# Substitution by substitution: a minibinder against an LprI-domain protein

The target is a *Paraburkholderia* protein containing a lysozyme inhibitor LprI N-terminal domain. The sequence used here may represent just one domain of it.

Target sequence: MKKRIVATLLVAASLVAAQESFADDACTAHAHADKRLDPIRAKLPEVITSPTMQQLADHSKPTKTEKQALVAYDEDRSFCEQQFGAQFTGEAANAFALFVSNSRKLRASLYSGQIDYAAFIATDSDNLQAFVNYNTALQSRAQAQAAAAKQAKERAEQQERIANEALEQQQEEFEADQKRQKMQAISDALQRFSDSLRRPQPVVTNCQSSYGNTRCTTY

The starting design is a 68-residue minibinder: MIDFKGISKKTARKALRKAKKRSDSPAAKQIAKAMRYLVSFGYITPEAALAFAQFLGIPIDPDDVDDE

Co-folded model of the target and the binder:
């Protein structure tokens, strides 16, 4: 028995893609092949978001026979919740757990007669919408974060290109300034030679006062 | 847009499993799993699950929704 159980588990573990299909099929079988649900099939839609007009208008509460069917319904939904619950991670797992908890509270309220079938359908549909909305928000945030990261990377690369171009310009300007300083020094030397054939330059004393300080330069 | 009218539960779940496998986004993978769950128990129709996944930008391959 242990060898056959271990061999079965090893075969199932080695067929990862088939494992998901088995879970899907098992959940559907619990929803549709369970004859214990027959007393409530006219009152609870096969697709909770697609009730008939009669189901939406059904303000009755469960009979004794229907309460027994609701116990089986809870068992079938709990099986599906367990089969899929382990597949969620992170915030999606939290969203799924909240959906499961709220849905089970609604099933208990219907079972006890605290709410009627119409109220159960409407409220469980709202709970489903909240689960879908939460997952939609998670996807939108992930997409926005990815777009922002891409834009930040593109801006950083553009800023680096601009900085490199500015640095190259600064180097070119520095080199041009050095050439101008050499040419100005040659011109100044030629002018001093020309001036040495003329009068000496006058002595100028320039004094400035600011904030009570006086500075004089003589050149 | 792909027309999903008349798609079986089995076909829709297969398409969602393959779309999950092709997706690089962890959030998109979680949504595909959520849609498979909702279809499998019968919370939503197979058509609604595929349309919603496609609306959210999860790539649904037309070849995966062909029952033939």
């Amino acid at each position: 028995m242990k060898k056959r159980i271990v061999a079965t588990l090893l075969v199932a573990a080695s067929l990862v893609a088939a494992q998901e299909s088995f879970a899907d099929d098992a959940c559907t079988a619990h929803a549709h092949a369970d004859k214990r649900l027959d007393p409530i099939r006219a009152k609870l839609p096969e697709v909770i978001t697609s009730p008939t007009m009669q189901q939406l208008a059904d303000h009755s509460k469960p009979t004794k026979t229907e309460k027994q069917a609701l116990v089986a319904y809870d068992e079938d939904r709990s099986f599906c919740e367990q089969q899929f619950g382990a597949q969620f991670t992170g915030e999606a797992a939290n969203a799924f757990a909240l959906f499961v908890s709220n849905s089970r509270k609604l099933r208990a309220s219907l079972y006890s007669g605290q709410i009627d079938y119409a109220a159960f359908i409407a409220t469980d549909s709202d709970n489903l919408q909240a689960f879908v909305n939460y997952n939609t928000a998670l996807q939108s945030r992930a997409q926005a974060q990815a777009a922002a990261a891409k834009q930040a990377k593109e801006r950083a690369e553009q800023q680096e290109r601009i900085a490199n171009e500015a640095l190259e310009q600064q180097q070119e300007e520095f080199e041009a300034d050095q050439k101008r300083q050499k040419m100005q020094a040659i011109s100044d030397a030629l002018q001093r030679f020309s001036d040495s054939l003329r009068r000496p330059q006058p002595v100028v004393t320039n004094c400035q006062s600011s904030y009570g300080n006086t500075r004089c330069t003589t050149y | 847009m792909i027309d999903f009218k008349g798609i079986s539960k089995k076909t829709a779940r297969k398409a969602l499993r393959k779309a999950k496998k092709r997706s690089d986004s962890p959030a998109a993978k979680q949504i595909a799993k959520a849609m498979r769950y909702l279809v499998s128990f019968g919370y939503i129709t197979p058509e609604a699950a595929l349309a919603f996944a496609q609306f959210l930008g999860i790539p649904i391959d037309p070849d995966d929704v062909d029952d033939e």

The site is mostly helical. It includes an acidic stretch (target Glu20, Asp24 and Asp25), an aromatic patch (Phe84, Phe88, Phe96, Phe99 and Phe131) and polar residues such as Asn135 and Gln139. Helix 1 of the starting binder faces the acidic stretch, while helix 2 lies against the aromatic patch.

All structures and outcomes are computed rather than measured, with each effect drawn from a comparison of predicted interfaces. Every variant is built from and compared with the parent, the best design so far.

## 1. R36A

Binder Arg36, in helix 2, forms a salt bridge with target Asp24 and rests against Glu20 and Phe84. Alanine here brings a large predicted loss, so the parent stays. The variant cannot be placed reliably on the target, which suggests that arginine's charge, reach or both help anchor the helix.

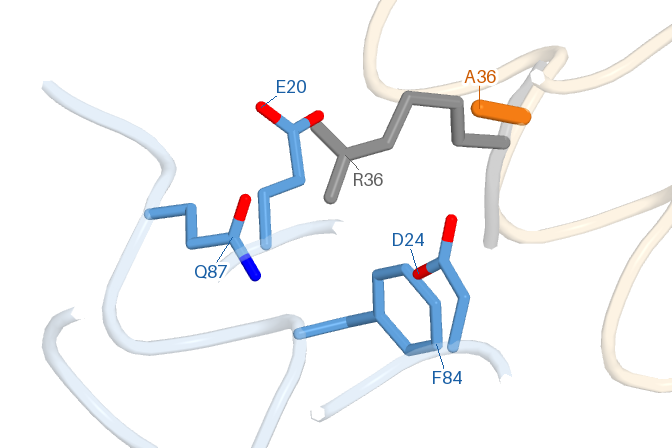
R36A, with the old side chain in gray, the new one in orange, and target Glu20, Asp24, Phe84 and Gln87 in blue. Here and below, any dashes link polar atoms that lie close in one sampled model; the text counts only contacts that most of the models share.

## 2. K33L

Binder Lys33, in helix 2, touches target Gln87 and Phe88 and hydrogen-bonds to the Gln87 backbone. Leucine is predicted to strengthen binding, and K33L is carried forward. Leu33 gives up the hydrogen bond but keeps both neighbours and adds target Phe84. A nonpolar side chain probably suits these rings better, although contacts with target Gln139 and Asp76 are lost elsewhere.

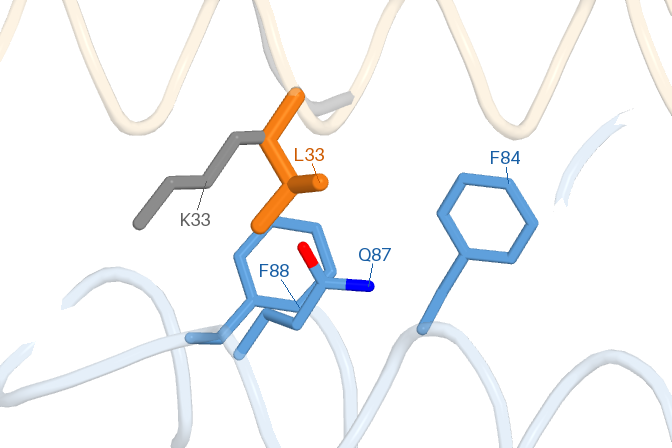
K33L beside target Phe84, Gln87 and Phe88.

## 3. A28G

Binder Ala28, early in helix 2, only grazes target Gln139. Glycine leaves predicted binding about the same and is not kept. Its backbone hydrogen-bonds to Gln139, but glycine's flexibility in a helix may offset any benefit.

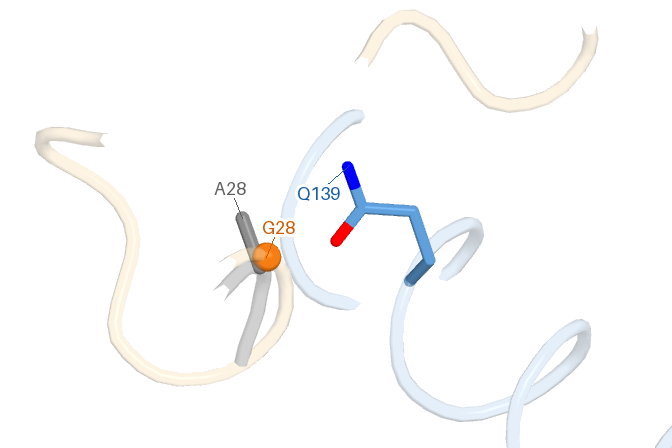
A28G with target Gln139.

## 4. Q30K

In helix 2, binder Gln30 lies against target Phe88 and Ala92 and hydrogen-bonds to the Thr89 backbone. Lysine is predicted to weaken binding greatly and is dropped. No dependable binding arrangement emerges. This spot may prefer a neutral amide to a longer, charged side chain.

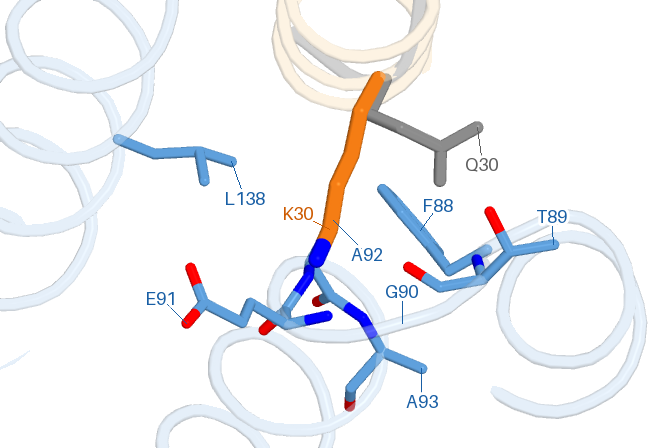
Q30K overlaid on the parent's pose, near target Phe88, Thr89, Ala92 and Leu138.

## 5. A34S

Binder Ala34, in helix 2, sits against target Phe88 and Phe131. Serine gives a predicted gain and joins K33L in the parent. Ser34 still touches both rings and adds a hydrogen bond to target Asn135. Its hydroxyl seems small enough to reach a polar partner without disturbing the packing.

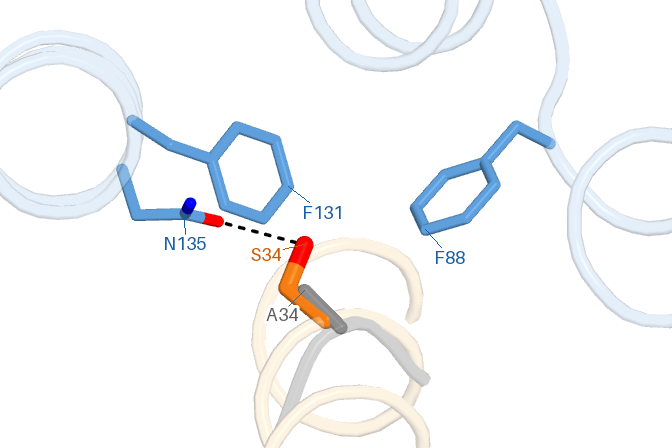
A34S among target Phe88, Phe131 and Asn135.

## 6. F41Q

At the end of helix 2, binder Phe41 contacts target Cys27, Ala31, Tyr73, Asp76, Arg77 and Cys80. Predicted binding hardly changes with glutamine, and the parent is retained. The binder adopts a different pose, in which Gln41 has no consistent partner. That shift makes it hard to judge what the ring itself contributes.

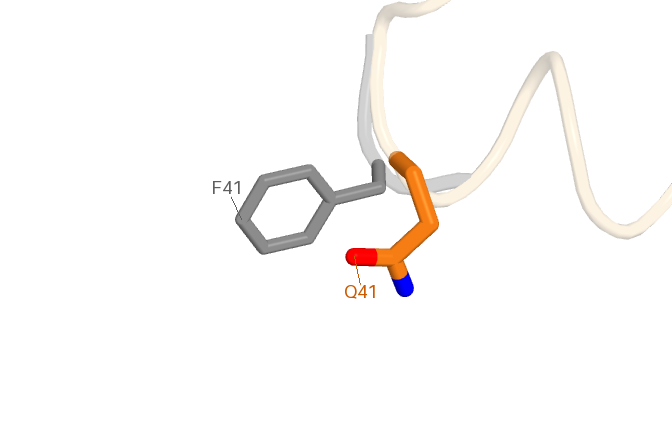
F41Q, with the parent overlaid on the variant's pose and no target residue close enough to draw.

## 7. L33F

Binder Leu33 nestles against target Phe84, Gln87 and Phe88. Replacing it with phenylalanine causes a large predicted loss, so leucine stays. Phe33 touches the same residues, but elsewhere binder Lys9, Arg17 and Ser40 lose contacts with target His32, Glu20 and Thr28, respectively. The bulkier ring may nudge the binder out of place, implying that shape matters here as well as hydrophobicity.

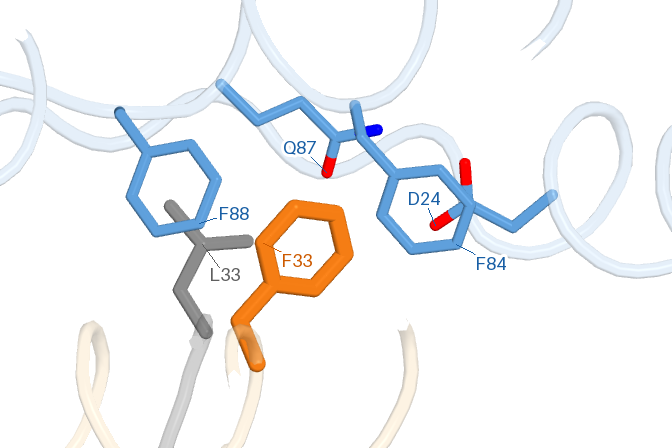
L33F with target Asp24, Phe84, Gln87 and Phe88.

## 8. R36A

This substitution recurs in the current parent, where binder Arg36 forms salt bridges with both target Glu20 and Asp24. Again the predicted loss is large, and arginine is retained. The variant has no trustworthy pose, so Leu33 and Ser34 apparently cannot make up for the missing side chain.

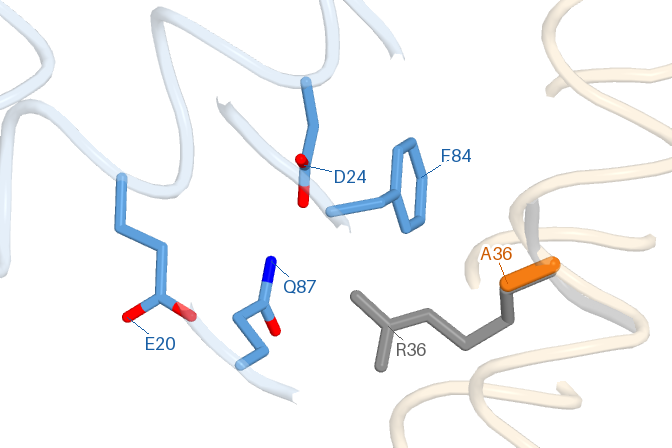
R36A in the current parent, with target Glu20, Asp24, Phe84 and Gln87.

## 9. I31V+F41Q+L56N

Binder Ile31, in helix 2, touches target Asn135 and Gln139, while binder Phe41 occupies the patch around target Arg77 and Cys80. Binder Leu56, in helix 3, contacts target Thr136 and Gln139, hydrogen-bonding to the latter through its backbone. Together the substitutions yield a large predicted gain, and all three enter the parent.

Val31 keeps the Asn135 contact. Gln41 lies against Arg77 and Cys80 and forms hydrogen bonds with Arg77, while the Asn56 backbone bonds to both Gln139 and target Gln143. Elsewhere, binder Phe52 settles onto Asn135 and Thr136, and binder Ala28 regains its bond to Gln139. Binder Lys9 and Ser40 lose contacts around target Cys27, Thr28 and His32.

The binder may now sit more snugly against the helix bearing Gln139. No single substitution can take the credit, and F41Q alone made no clear difference.

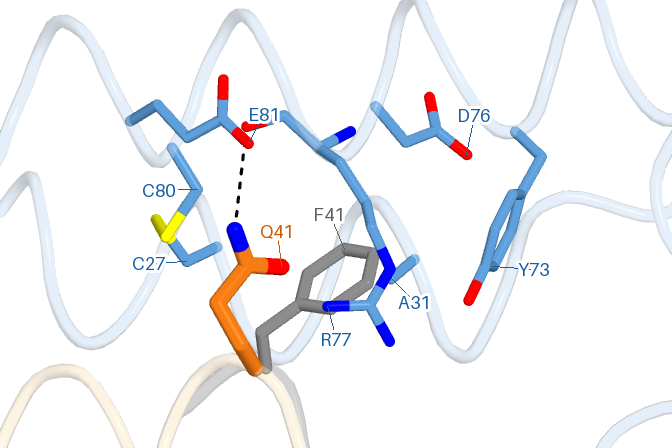
F41Q with surrounding target residues, including Cys27, Tyr73, Arg77 and Cys80.

## 10. P26E

Binder Pro26, near the start of helix 2, has no lasting contact with the target. Glutamate is neutral in the prediction and is not adopted. Glu26 hydrogen-bonds to target Thr89, and binder Arg36 gains a bond to target Gln87, while binder Arg17 leaves target Ser21. Such polar contacts may do little more than replace bonds to water.

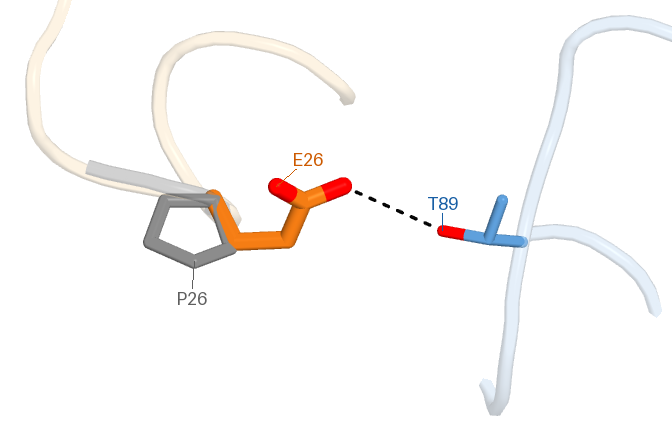
P26E with target Thr89.

## 11. K20Y

Binder Lys20, in helix 1, forms a salt bridge with target Glu20. Tyrosine is predicted to weaken binding sharply, so lysine remains. Tyr20 finds no stable partner, binder Arg17 loses its packing against target Glu20 and Ser21, and binder Arg36 no longer bridges to Glu20. The lysine probably supports a wider network of charge pairs.

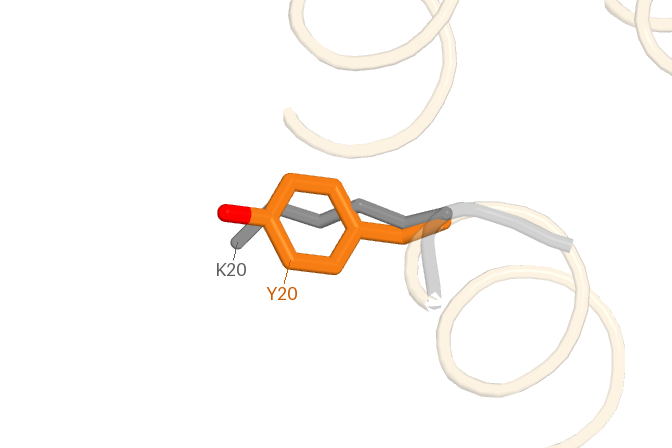
K20Y, with the parent superimposed on the variant's pose and no target residue within drawing range.

## 12. S23A

Binder Ser23 lies in the loop between helices 1 and 2 and does not consistently engage the target. Alanine makes no appreciable difference to predicted binding, and the parent stands. Ala23 is equally uninvolved, which likely explains the tolerance.

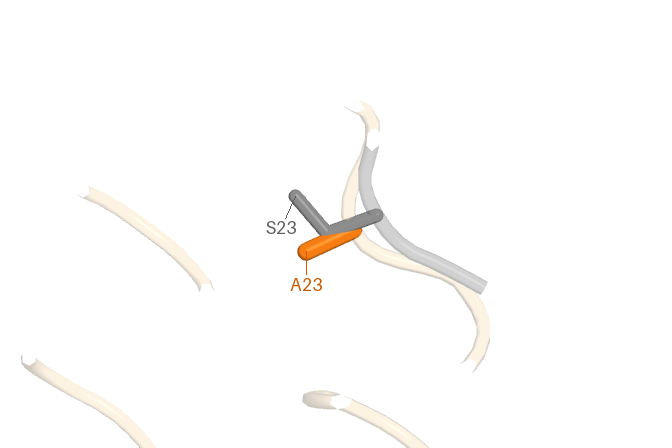
S23A, with no target residue near enough to show.

## 13. R13V

Binder Arg13, in helix 1, touches target Asp24, forms a salt bridge with Asp25 and hydrogen-bonds to Thr28. A predicted loss follows with valine, which is discarded. The pose changes, and Val13 makes no persistent contact. A short, nonpolar side chain presumably cannot hold helix 1 to this acidic surface.

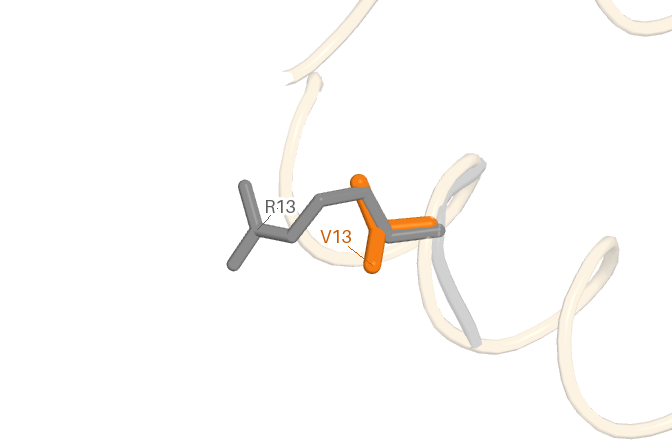
R13V, with the parent laid over the variant's pose and no target residue close enough to appear.

## 14. P26E+G57N+E68D

Binder Pro26 in helix 2 and Glu68 at the C-terminus have no regular target partners, while binder Gly57, in a loop, just brushes target Gln139 and Gln143. The combination leaves predicted binding essentially level and is not kept. Glu26 hydrogen-bonds to target Thr89 and Asn57 to Gln143, with Asp68 still unengaged. These additions may be cancelled by the loss of binder Arg13's bridge to target Asp25 and binder Asn56's bond to Gln143.

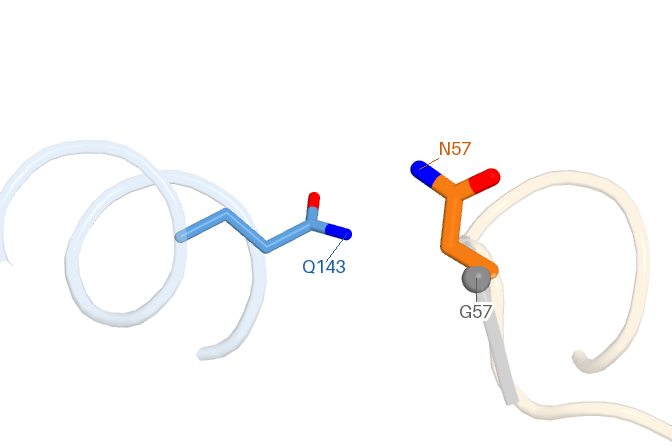
G57N from the combined variant, with target Gln143.

## 15. G57N

Here binder Gly57, which skims target Gln139 and Gln143, changes alone. Neither a clear gain nor a clear loss is predicted, so the parent continues. Asn57 touches and hydrogen-bonds to Gln143, but the backbone of binder Asn56 lets go of that residue. One bond appears simply to replace another.

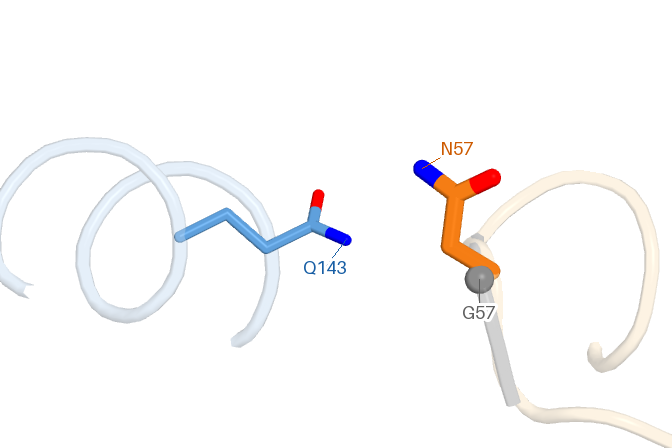
G57N alone, with target Gln143.

## 16. Q30R+S34R+M35R

These binder positions all lie in helix 2. Gln30 contacts target Phe88, Thr89 and Ala92, Ser34 contacts target Phe88, Phe131 and Asn135, and Met35 has no steady partner. The variant suffers a large predicted loss and is set aside. It has no reliable placement, possibly because long, charged side chains crowd a closely packed, largely nonpolar surface. Their separate effects are unknown, though Q30K also argues against positive charge at position 30.

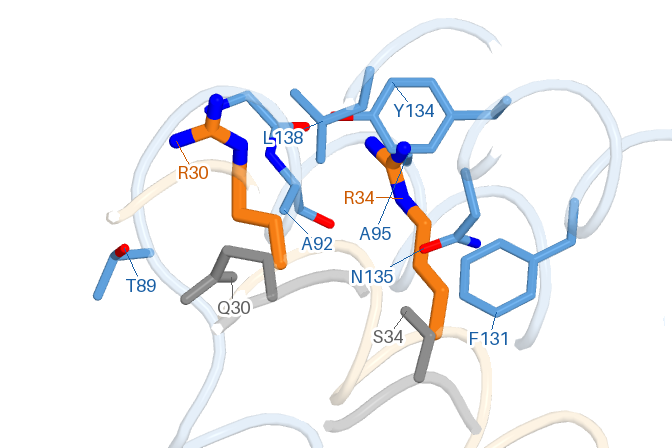
Q30R and S34R overlaid on the parent's pose, near target Thr89, Ala92, Phe131 and Asn135.

## 17. I44T

Binder Ile44, in the loop after helix 2, makes only glancing contact with target Val47, Thr49 and Leu128. Threonine is predicted to weaken binding greatly, and isoleucine stays. Thr44 merely grazes Val47. Binder Leu38 loses target Phe99 and Phe131, and the backbone of binder Gln41 loses its bond to target Arg77. Ile44 may therefore act indirectly, bracing neighbours that do the binding.

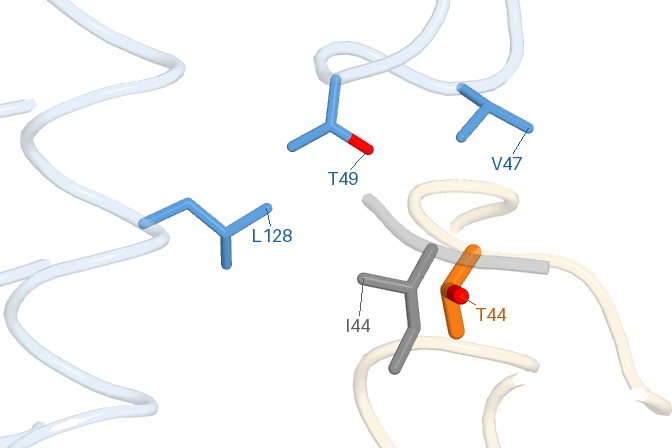
I44T with target Val47, Thr49 and Leu128.

## 18. K14R

Binder Lys14 sits in helix 1 without a sustained target contact. With arginine, predicted binding is much the same, and the parent is unchanged. Arg14 also lacks a partner, so this charge-preserving swap probably has little bearing on the interface.

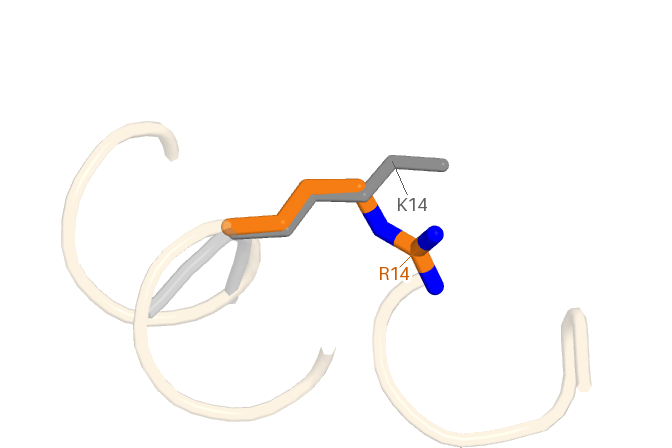
K14R, with no target residue close enough to include.

## What the predictions favor

The best design is variant 9, which carries I31V+K33L+A34S+F41Q+L56N and shows a large predicted gain over the start. Its interface is modelled with confidence, though real binding is untested.

Final sequence: MIDFKGISKKTARKALRKAKKRSDSPAAKQVALSMRYLVSQGYITPEAALAFAQFNGIPIDPDDVDDE

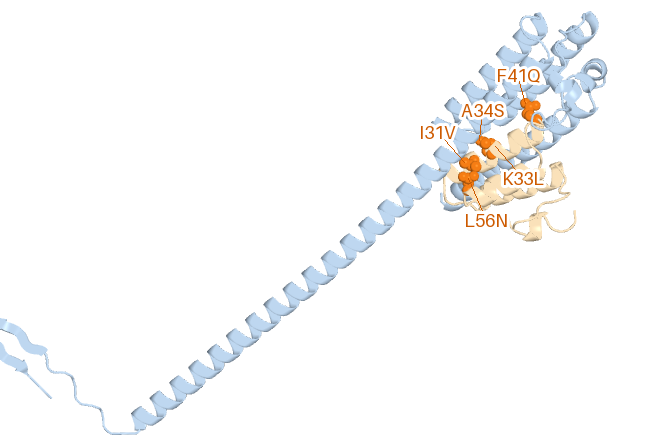
The final complex, with the target in pale blue, the binder in pale orange and side chains that differ from the start as orange spheres.

Against the target's acidic stretch, the predictions favor long, positive side chains: binder Arg13, Lys20 and Arg36, accompanied by the unvaried Arg17.

Around the aromatic patch, they favor a close fit from binder helix 2: neutral glutamine at 30, leucine at 33 and a small hydrogen-bonding serine at 34. Binder Tyr37, Leu38 and Tyr43 also pack here, and the backbone at 42 and 43 bonds to target Ile48 and Thr49, although none of these positions was varied. Binder Val31, Gln41 and Asn56 are favored as a set, meeting target Asn135, Arg77 and Gln139, respectively.

The predictions argue against removing the paired positive charges, putting phenylalanine at 33, placing lysine at 30 or crowding that region with arginines, and trading the nonpolar Ile44 for threonine. Extra hydrogen bonds from binder positions 26 and 57 bring no clear predicted benefit.